Shaping a minibinder for a SKP1-like protein

The target is a SKP1-like protein from Japanese cedar, Cryptomeria japonica. Its binding site is a set of helices and adjoining loops toward the C-terminal end, where nonpolar and charged side chains lie close together.

Target sequence: MEGKVILSSSDGQVFEVDMKVAMISQTLSNMLKDTEDTGSETAPIKLANVSSRIFNLIIEYGKYHVEAQKSDTSEPTADLKKRVRELVADDKDTLFQLMIAANFLHIQSLLDLSYQIVAEDIAACKDQQMIRQKYNIENDYSPEEEEEVLKLHNIFE

Starting binder sequence: MKSLEERSKEAFEYFDAFDVRLFPSFESYMKVILKIFEKFGVSEEEIEENEKIRKVFEKTSKRKKRRFDEYIEELENQ

Co-folded model of the target and the binder:
Amino acid sequence: MEGKVILSSSDGQVFEVDMKVAMISQTLSNMLKDTEDTGSETAPIKLANVSSRIFNLIIEYGKYHVEAQKSDTSEPTADLKKRVRELVADDKDTLFQLMIAANFLHIQSLLDLSYQIVAEDIAACKDQQMIRQKYNIENDYSPEEEEEVLKLHNIFE
Amino acid sequence: MKSLEERSKEAFEYFDAFDVRLFPSFESYMKVILKIFEKFGVSEEEIEENEKIRKVFEKTSKRKKRRFDEYIEELENQ
């Protein structure tokens, strides 16, 4: 095993990942330091909460991240953000699944980019009705909470 | 040229609408909320320093936190 980590996704697919790519995950970095176990075909390191589909996207992100670290450009974050948008292909469900997986694996750089992308997409909505439609959000405020919100907003009038 | 109060009111409409349950953690949700406020021109510093804005922000945050904690308990009981 030549600087590779052997992992399995929640649906059982086995992945062979370059060590540099795996190290973007603080979770994997800590595990590898503590055990010196990089997994094997017969005993892969299990990722209980990440599907193979999402893990493929994480691996692609990790390759771009590693390449960006080698670059002397002053705008590596903007390039990575554009790449993440391409990976999720404007699919909000994929974006949130990617964020959930990044949280589980503690990939802070991907988390930060995900936060930016979600905030941009939400701010681009023209009003709160568009947000609820886009994300299938029901209004979960009780009648008492709705009244309280209206009173709170009145302090801005 | 909207005032800080007008920009804050708009940002709070988005804060109220956006479902905390979509996020893997309350911290993740709040980081996105702060970035939304920034895009409306309301900095984290302005939220902390303006009593009206801070009061609404704290109360909204507490409501969202309660909703998130209830949701997590529901998932753990399934």

All structures and outcomes here are computed, and none has been confirmed by experiment. The binder has 78 residues, so every residue numbered above 78 belongs to the target; the lower numbers used here all belong to the binder. Each candidate is made from, and compared with, the best design so far, called the reference.

Would the D16Y candidate be preferred over the starting design? No, it is predicted to bind far worse. Asp16, in the binder's first helix, hydrogen-bonds to the target's Tyr141 and His153. Tyrosine rests against Val149 and His153 but makes neither bond, suggesting that a bulky ring is a poor substitute for the small polar group.

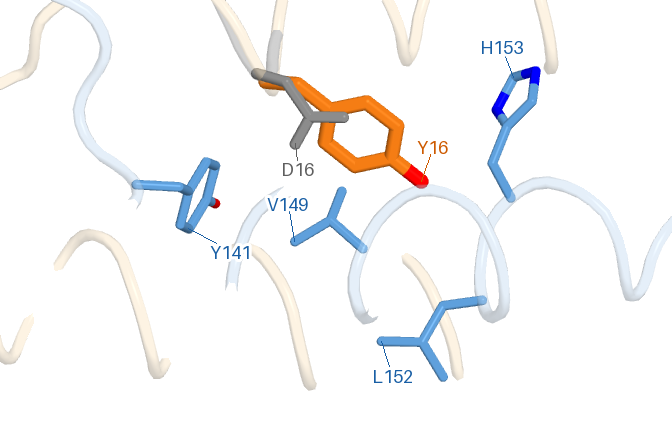
D16Y near Tyr141, Val149 and His153, with the old side chain gray, the new one orange and target residues blue. Each close-up shows one of several predicted models, with close polar atoms joined by dashes; only those that persist from model to model count as bonds in the text.

What would you expect E13R to do to binding? Weaken it greatly, according to the prediction. Glu13, in helix 1, only grazes the target's Gln128 and His153. Arginine bonds to Gln128 through the backbone, while the binder's Tyr14 no longer packs against Asp127. These small shifts do not explain so large a loss.

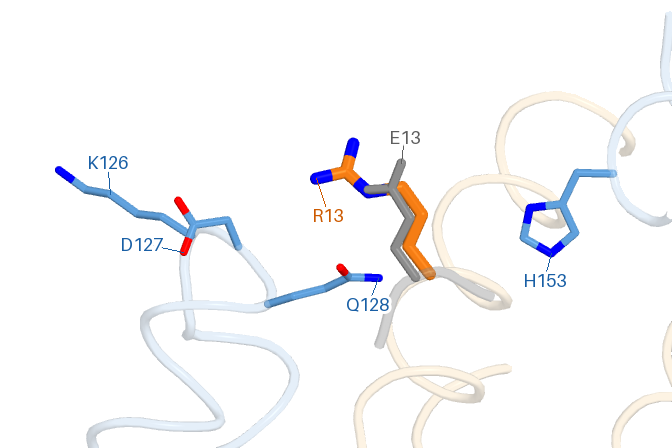
E13R beside the target's Lys126, Asp127, Gln128 and His153.

If the reference acquires K9M, which way does predicted binding move? Sharply downward. Lys9, in helix 1, forms a salt bridge with the target's Glu157, whereas neutral methionine leans on Phe156. Losing the charge pair may matter, but the binder's Tyr14 also loses hydrogen bonds to the backbone of Lys126 and Asp127.

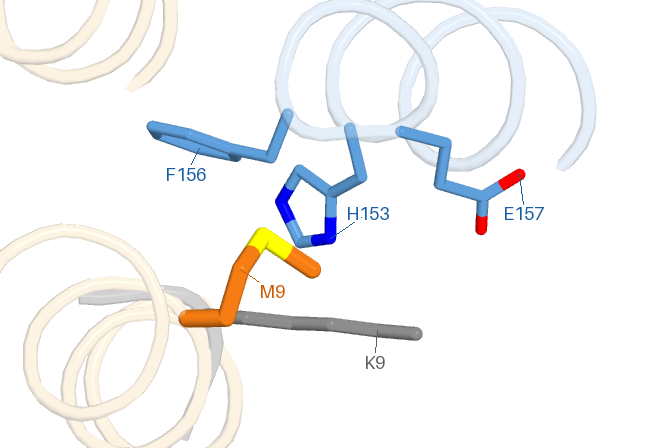
K9M with the target's His153, Phe156 and Glu157.

Does the L22I candidate bind more tightly or more loosely than the reference? Much more loosely, as modelled. Leu22, in the loop after helix 1, touches the target's Phe96, Tyr135 and Ile137. Isoleucine keeps only Phe96. It is similarly nonpolar but branches nearer the backbone, so this patch appears sensitive to shape.

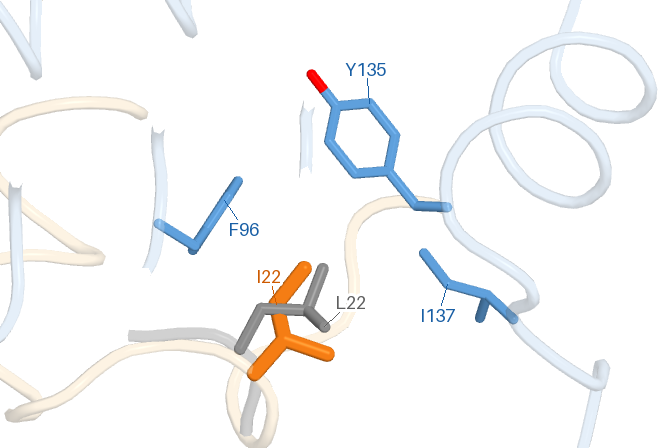
L22I among the target's Phe96, Tyr135 and Ile137.

Does Y14F leave binding better or worse? Far worse, by prediction. From helix 1, Tyr14 lies against the target's Ile122 and Ile131 and hydrogen-bonds to the backbone of Cys125, Lys126 and Asp127. Phenylalanine retains the isoleucine contacts but none of those bonds. The hydroxyl probably fastens the ring to this target loop.

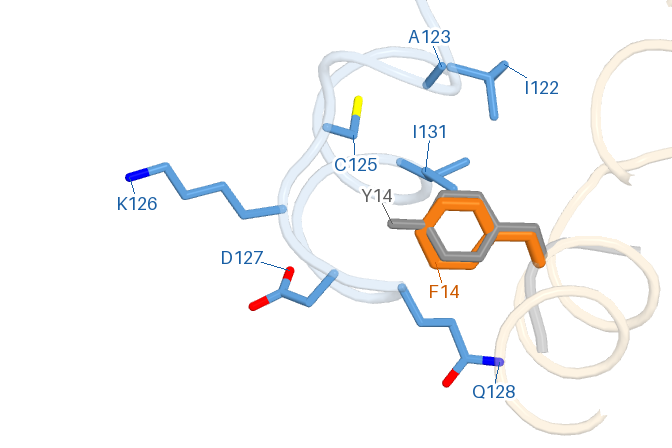
Y14F with the target's Ile122, Cys125, Lys126, Asp127 and Ile131.

Is the S28T candidate a better binder, a worse one, or equivalent? A much worse one, as computed. Ser28, in helix 2, sits against the target's Tyr115, while threonine only brushes Met99, Leu111 and Tyr115. The added methyl group may hinder a close fit, though Tyr14 also loses bonds to the target loop.

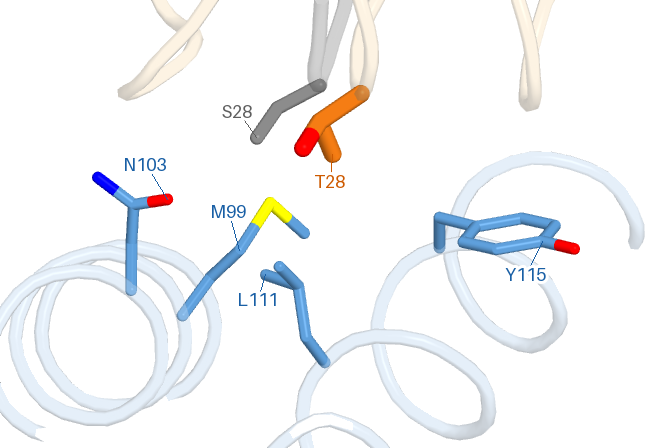
S28T near the target's Met99, Asn103, Leu111 and Tyr115.

Would a candidate carrying K35P and I36V be preferred? No, the reference is predicted to bind far better. In helix 2, position 35 trades the target's Tyr115 and Gln116 for Ala119, and position 36 keeps Ile122 but loses Ala119. Proline tends to disrupt helices and is a plausible cause, but this pair does not separate the two mutations.

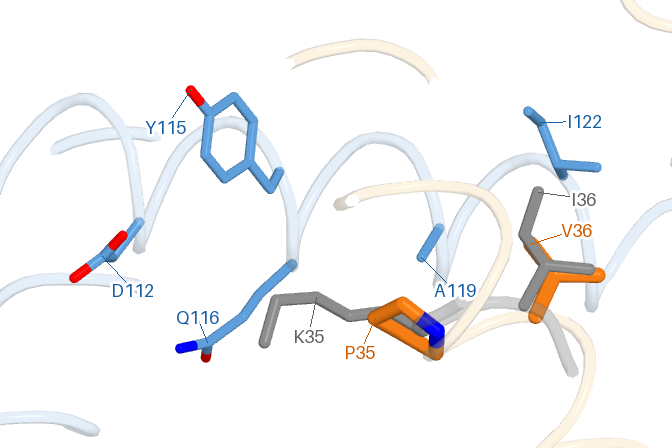
K35P and I36V with the target's Tyr115, Gln116, Ala119 and Ile122.

What, if anything, should D19V do to binding strength? It is expected to weaken it severely. The loop residue Asp19 touches the target's Ile137 and lies near the like-charged Asp140. Valine removes that possible repulsion and contacts both, so the local picture does not explain the result. Elsewhere, Tyr14 loses its bonds to Lys126 and Asp127.

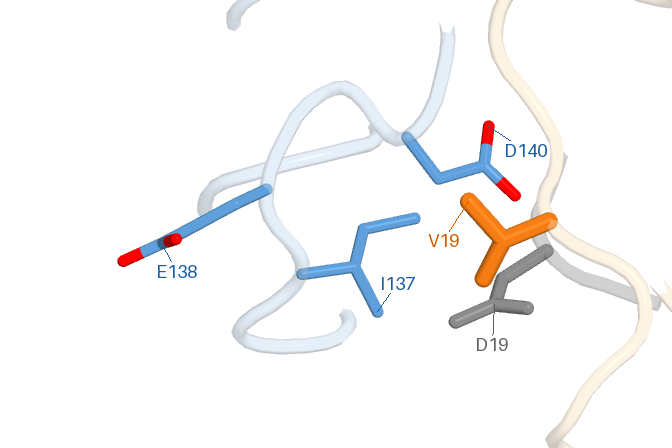
D19V beside the target's Ile137, Glu138 and Asp140.

Suppose the reference acquires E13F: where does binding go? Far downward, in the prediction. Phenylalanine settles against the target's Asp127 and Gln128, where glutamate made little contact, and neighbouring Tyr14 loses its bonds to Lys126 and Asp127. The ring may intrude on that loop; with the arginine result, this suggests that large replacements fit poorly here.

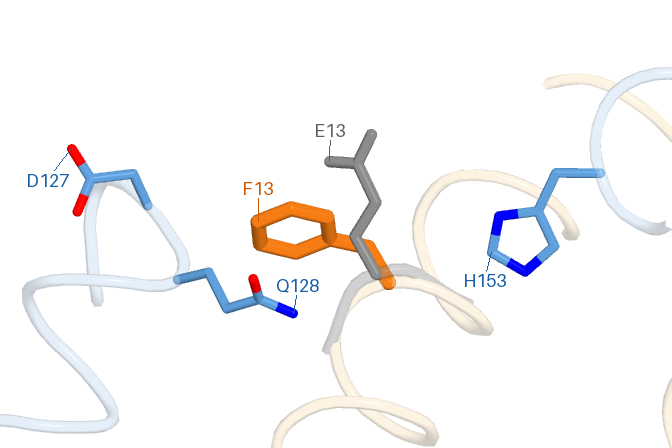
E13F with the target's Asp127, Gln128 and His153.

Would F18Y together with I36V hold the target more tightly or more loosely? Far more loosely, as computed. In the reference, the loop residue Phe18 nestles among the target's Val118, Ile122, Tyr135 and Ile137, and Ile36 touches Ala119 and Ile122. The candidate cannot be placed reliably on the target, so a penalty for burying the new hydroxyl is only a guess.

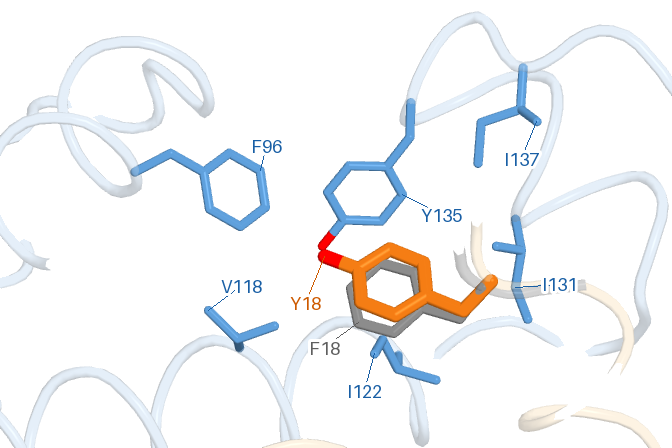
F18Y with the target's Val118, Ile122, Tyr135 and Ile137.

Is binding better or worse with F18W alone? It is predicted to be far worse. Again, no dependable bound arrangement emerges. Tryptophan and tyrosine both add size and a polar group, so the nonpolar pocket around Phe18 may have little tolerance for such additions.

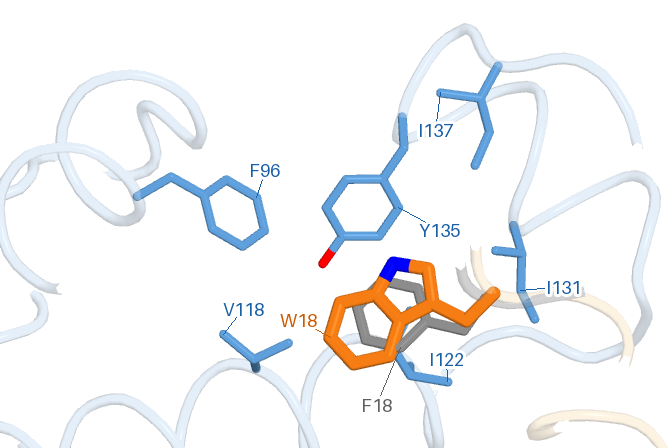
F18W with the target's Phe96, Val118, Ile122, Tyr135 and Ile137.

How does E5V rate: better, worse, or equivalent? Much worse in predicted binding. Glutamate and valine both touch the target's Phe156 from the start of helix 1, leaving no clear local explanation. Farther along that helix, Tyr14 again loses its bonds to Lys126 and Asp127.

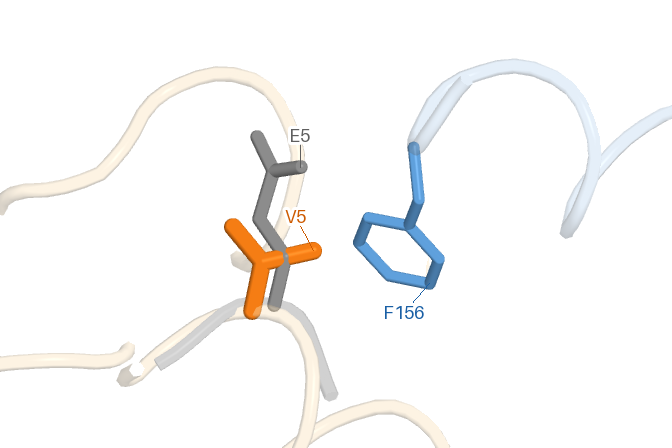
E5V next to the target's Phe156.

Would the K39E candidate be preferred for engaging the target? Yes, it is predicted to bind better, and it becomes the reference. Lys39, in helix 2, lies along the target's Ala119, Glu120 and Ala123. Glutamate keeps Ala123 and hydrogen-bonds to Gln116, while the binder's Phe40 also reaches Ala123. These gains may outweigh the nearby negative charge of Glu120 and the loss of Asp16's contact with Tyr141.

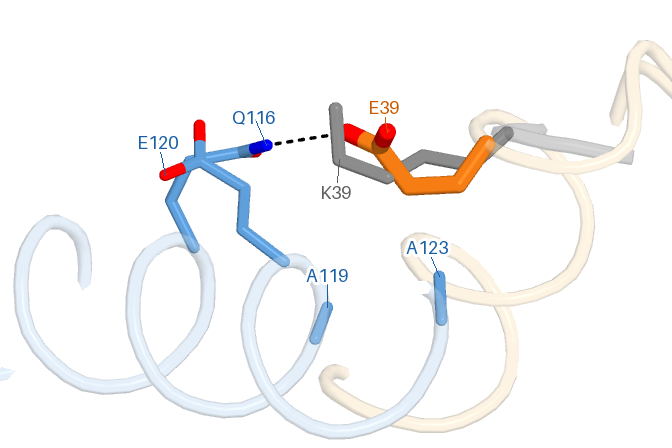
K39E with the target's Gln116, Ala119, Glu120 and Ala123.

What would you expect from adding K35L? Stronger predicted binding, so the reference now carries K35L and K39E. Leucine preserves lysine's contacts with the target's Tyr115 and Gln116 and adds Ala119, although Glu39 loses its bond to Gln116. Unlike proline, leucine suits a helix, and it probably covers this uncharged patch better than lysine does.

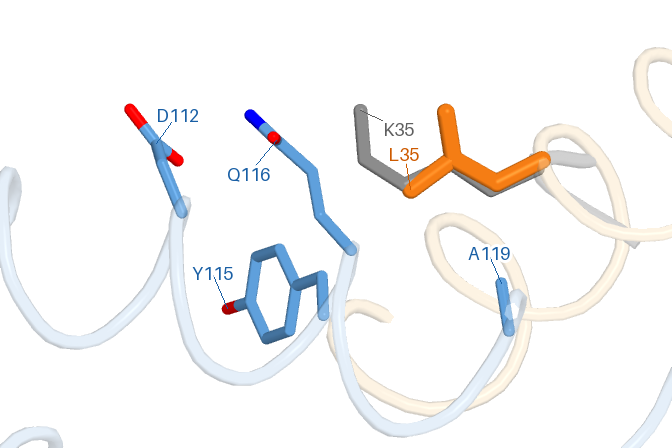
K35L beside the target's Asp112, Tyr115, Gln116 and Ala119.

If this reference acquires F23L and S28A, which way does binding move? Probably nowhere: the prediction is about level, and neither mutation is kept. In the loop, leucine retains the target's Met99 but gives up Phe96. Alanine still touches Tyr115, without the hydrogen bond that Ser28 makes in this reference. Those interactions seem dispensable, though the two effects could offset each other.

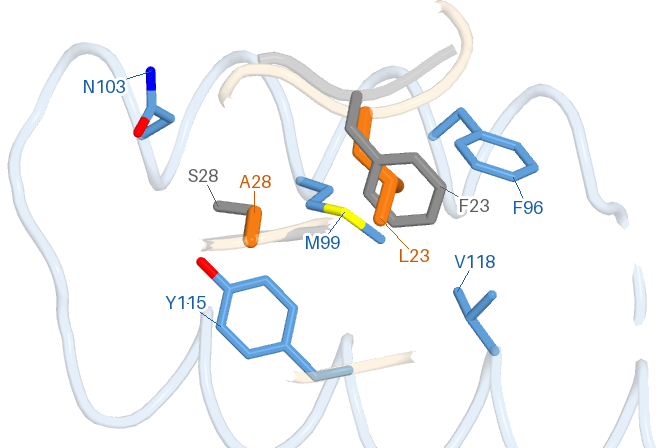
F23L and S28A near the target's Phe96, Met99 and Tyr115.

Does a candidate with A17R and R21Y bind more tightly or more loosely? Much more loosely, as modelled. At the end of helix 1, Arg17 keeps alanine's contact with Gln128 but brings a positive charge near the target's Arg132. In the loop, Tyr21 hardly reaches Asp140, which formed a salt bridge with Arg21. Either change in charge could contribute.

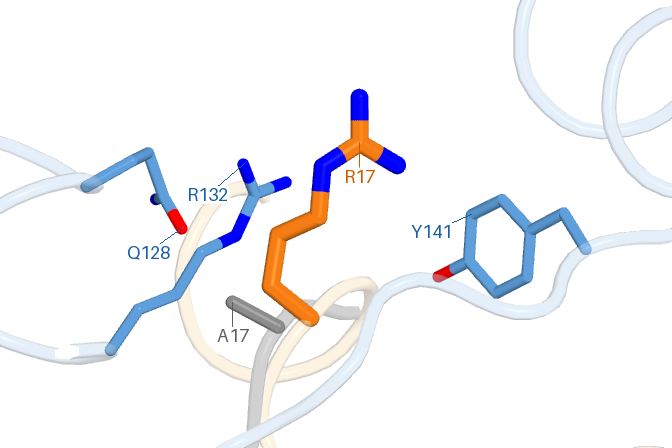
A17R with the target's Gln128, Arg132 and Tyr141.

Do A17S and K31R leave binding better or worse? Worse, by prediction. Ser17 exchanges the Gln128 contact for a hydrogen bond to the target's Arg132 and a backbone bond with Glu138. In helix 2, Arg31 rests on Tyr115 as lysine did. Meanwhile Tyr14 loses its hold on Ala123 and Cys125, which may cost more than the new bonds provide.

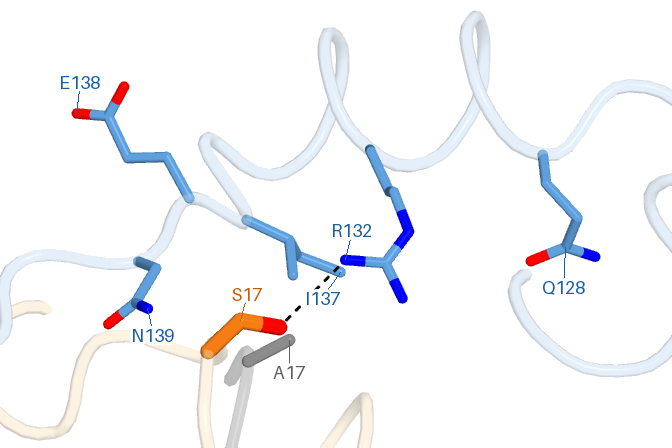
A17S near the target's Gln128, Arg132 and Glu138.

Made on the current reference, is D16Y better, worse, or equivalent? Far worse in computed binding, as before. Tyrosine touches the target's Tyr141 and Val149 and makes a backbone hydrogen bond to Tyr141, but aspartate's bond to His153 disappears. Both D16Y candidates lose that bond and loosen Tyr14, which suggests a shared cause.

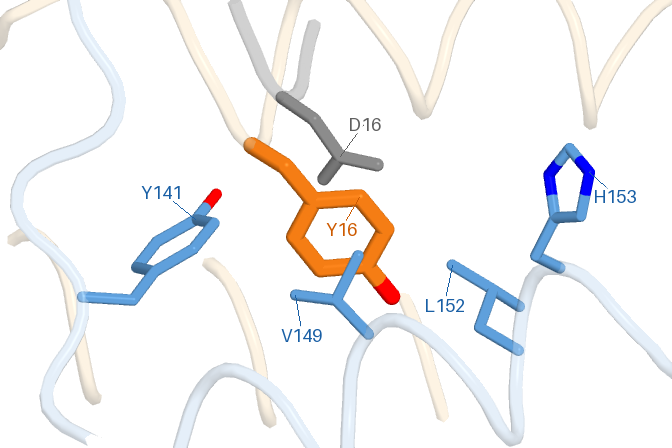
D16Y with the target's Tyr141, Val149, Leu152 and His153.

Would I36V with K55F be preferred over the reference? Yes, it is predicted to bind better, and both mutations are kept. Val36 touches the target's Ala119 and Ile122 just as isoleucine did. Lys55, in helix 4, had no consistent partner, whereas phenylalanine lies against Leu152 and Ile155. This added nonpolar contact is a plausible explanation, but neither mutation is tested alone.

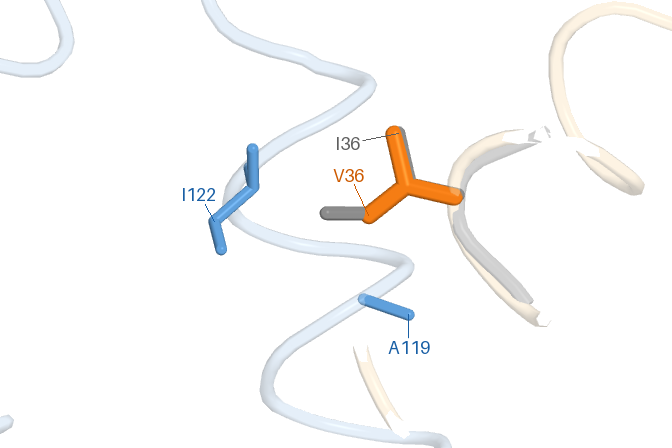
I36V beside the target's Ala119 and Ile122.

That candidate is the best overall. It carries K35L, I36V, K39E and K55F, has a confidently modelled interface, and is predicted to bind far better than the starting design.

Final binder sequence: MKSLEERSKEAFEYFDAFDVRLFPSFESYMKVILLVFEEFGVSEEEIEENEKIRFVFEKTSKRKKRRFDEYIEELENQ

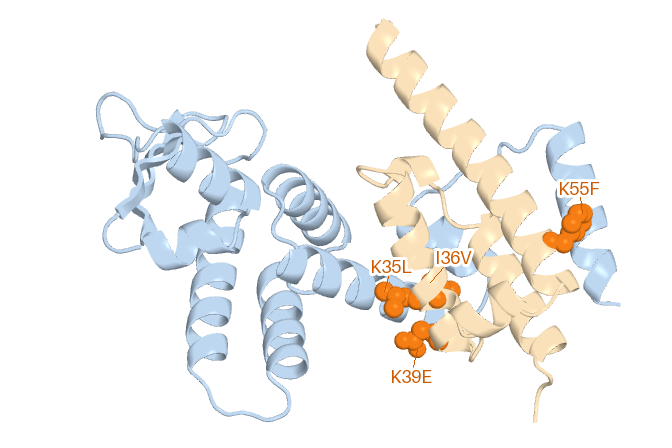
The final complex, with the target pale blue, the binder pale orange and the side chains that differ from the start as orange spheres.

The predictions favor a binder that preserves helix 1 and the following loop. That means tyrosine at 14 to bond with the target backbone from Cys125 to Asp127, aspartate at 16 for His153, phenylalanine at 18 for the pocket around Val118 and Ile122, and leucine at 22 to span Phe96, Tyr135 and Ile137. On helix 2 they favor leucine at 35, an aliphatic side chain at 36, and glutamate over lysine at 39. On helix 4, the best design covers the target's Leu152, Ile155 and Phe156 with nonpolar residues at 53, 55 and 56.

They disfavor large replacements at 13, 16 and 18, threonine at 28, and the mutations E5V, K9M and D19V. Proline at 35, replacing Ala17 and removing Arg21 are also suspect, though each appears only in a pair. Above all, they favor adding contacts that leave Tyr14 in place, since many of the candidates predicted to bind worse lose some of its hydrogen bonds to the target backbone.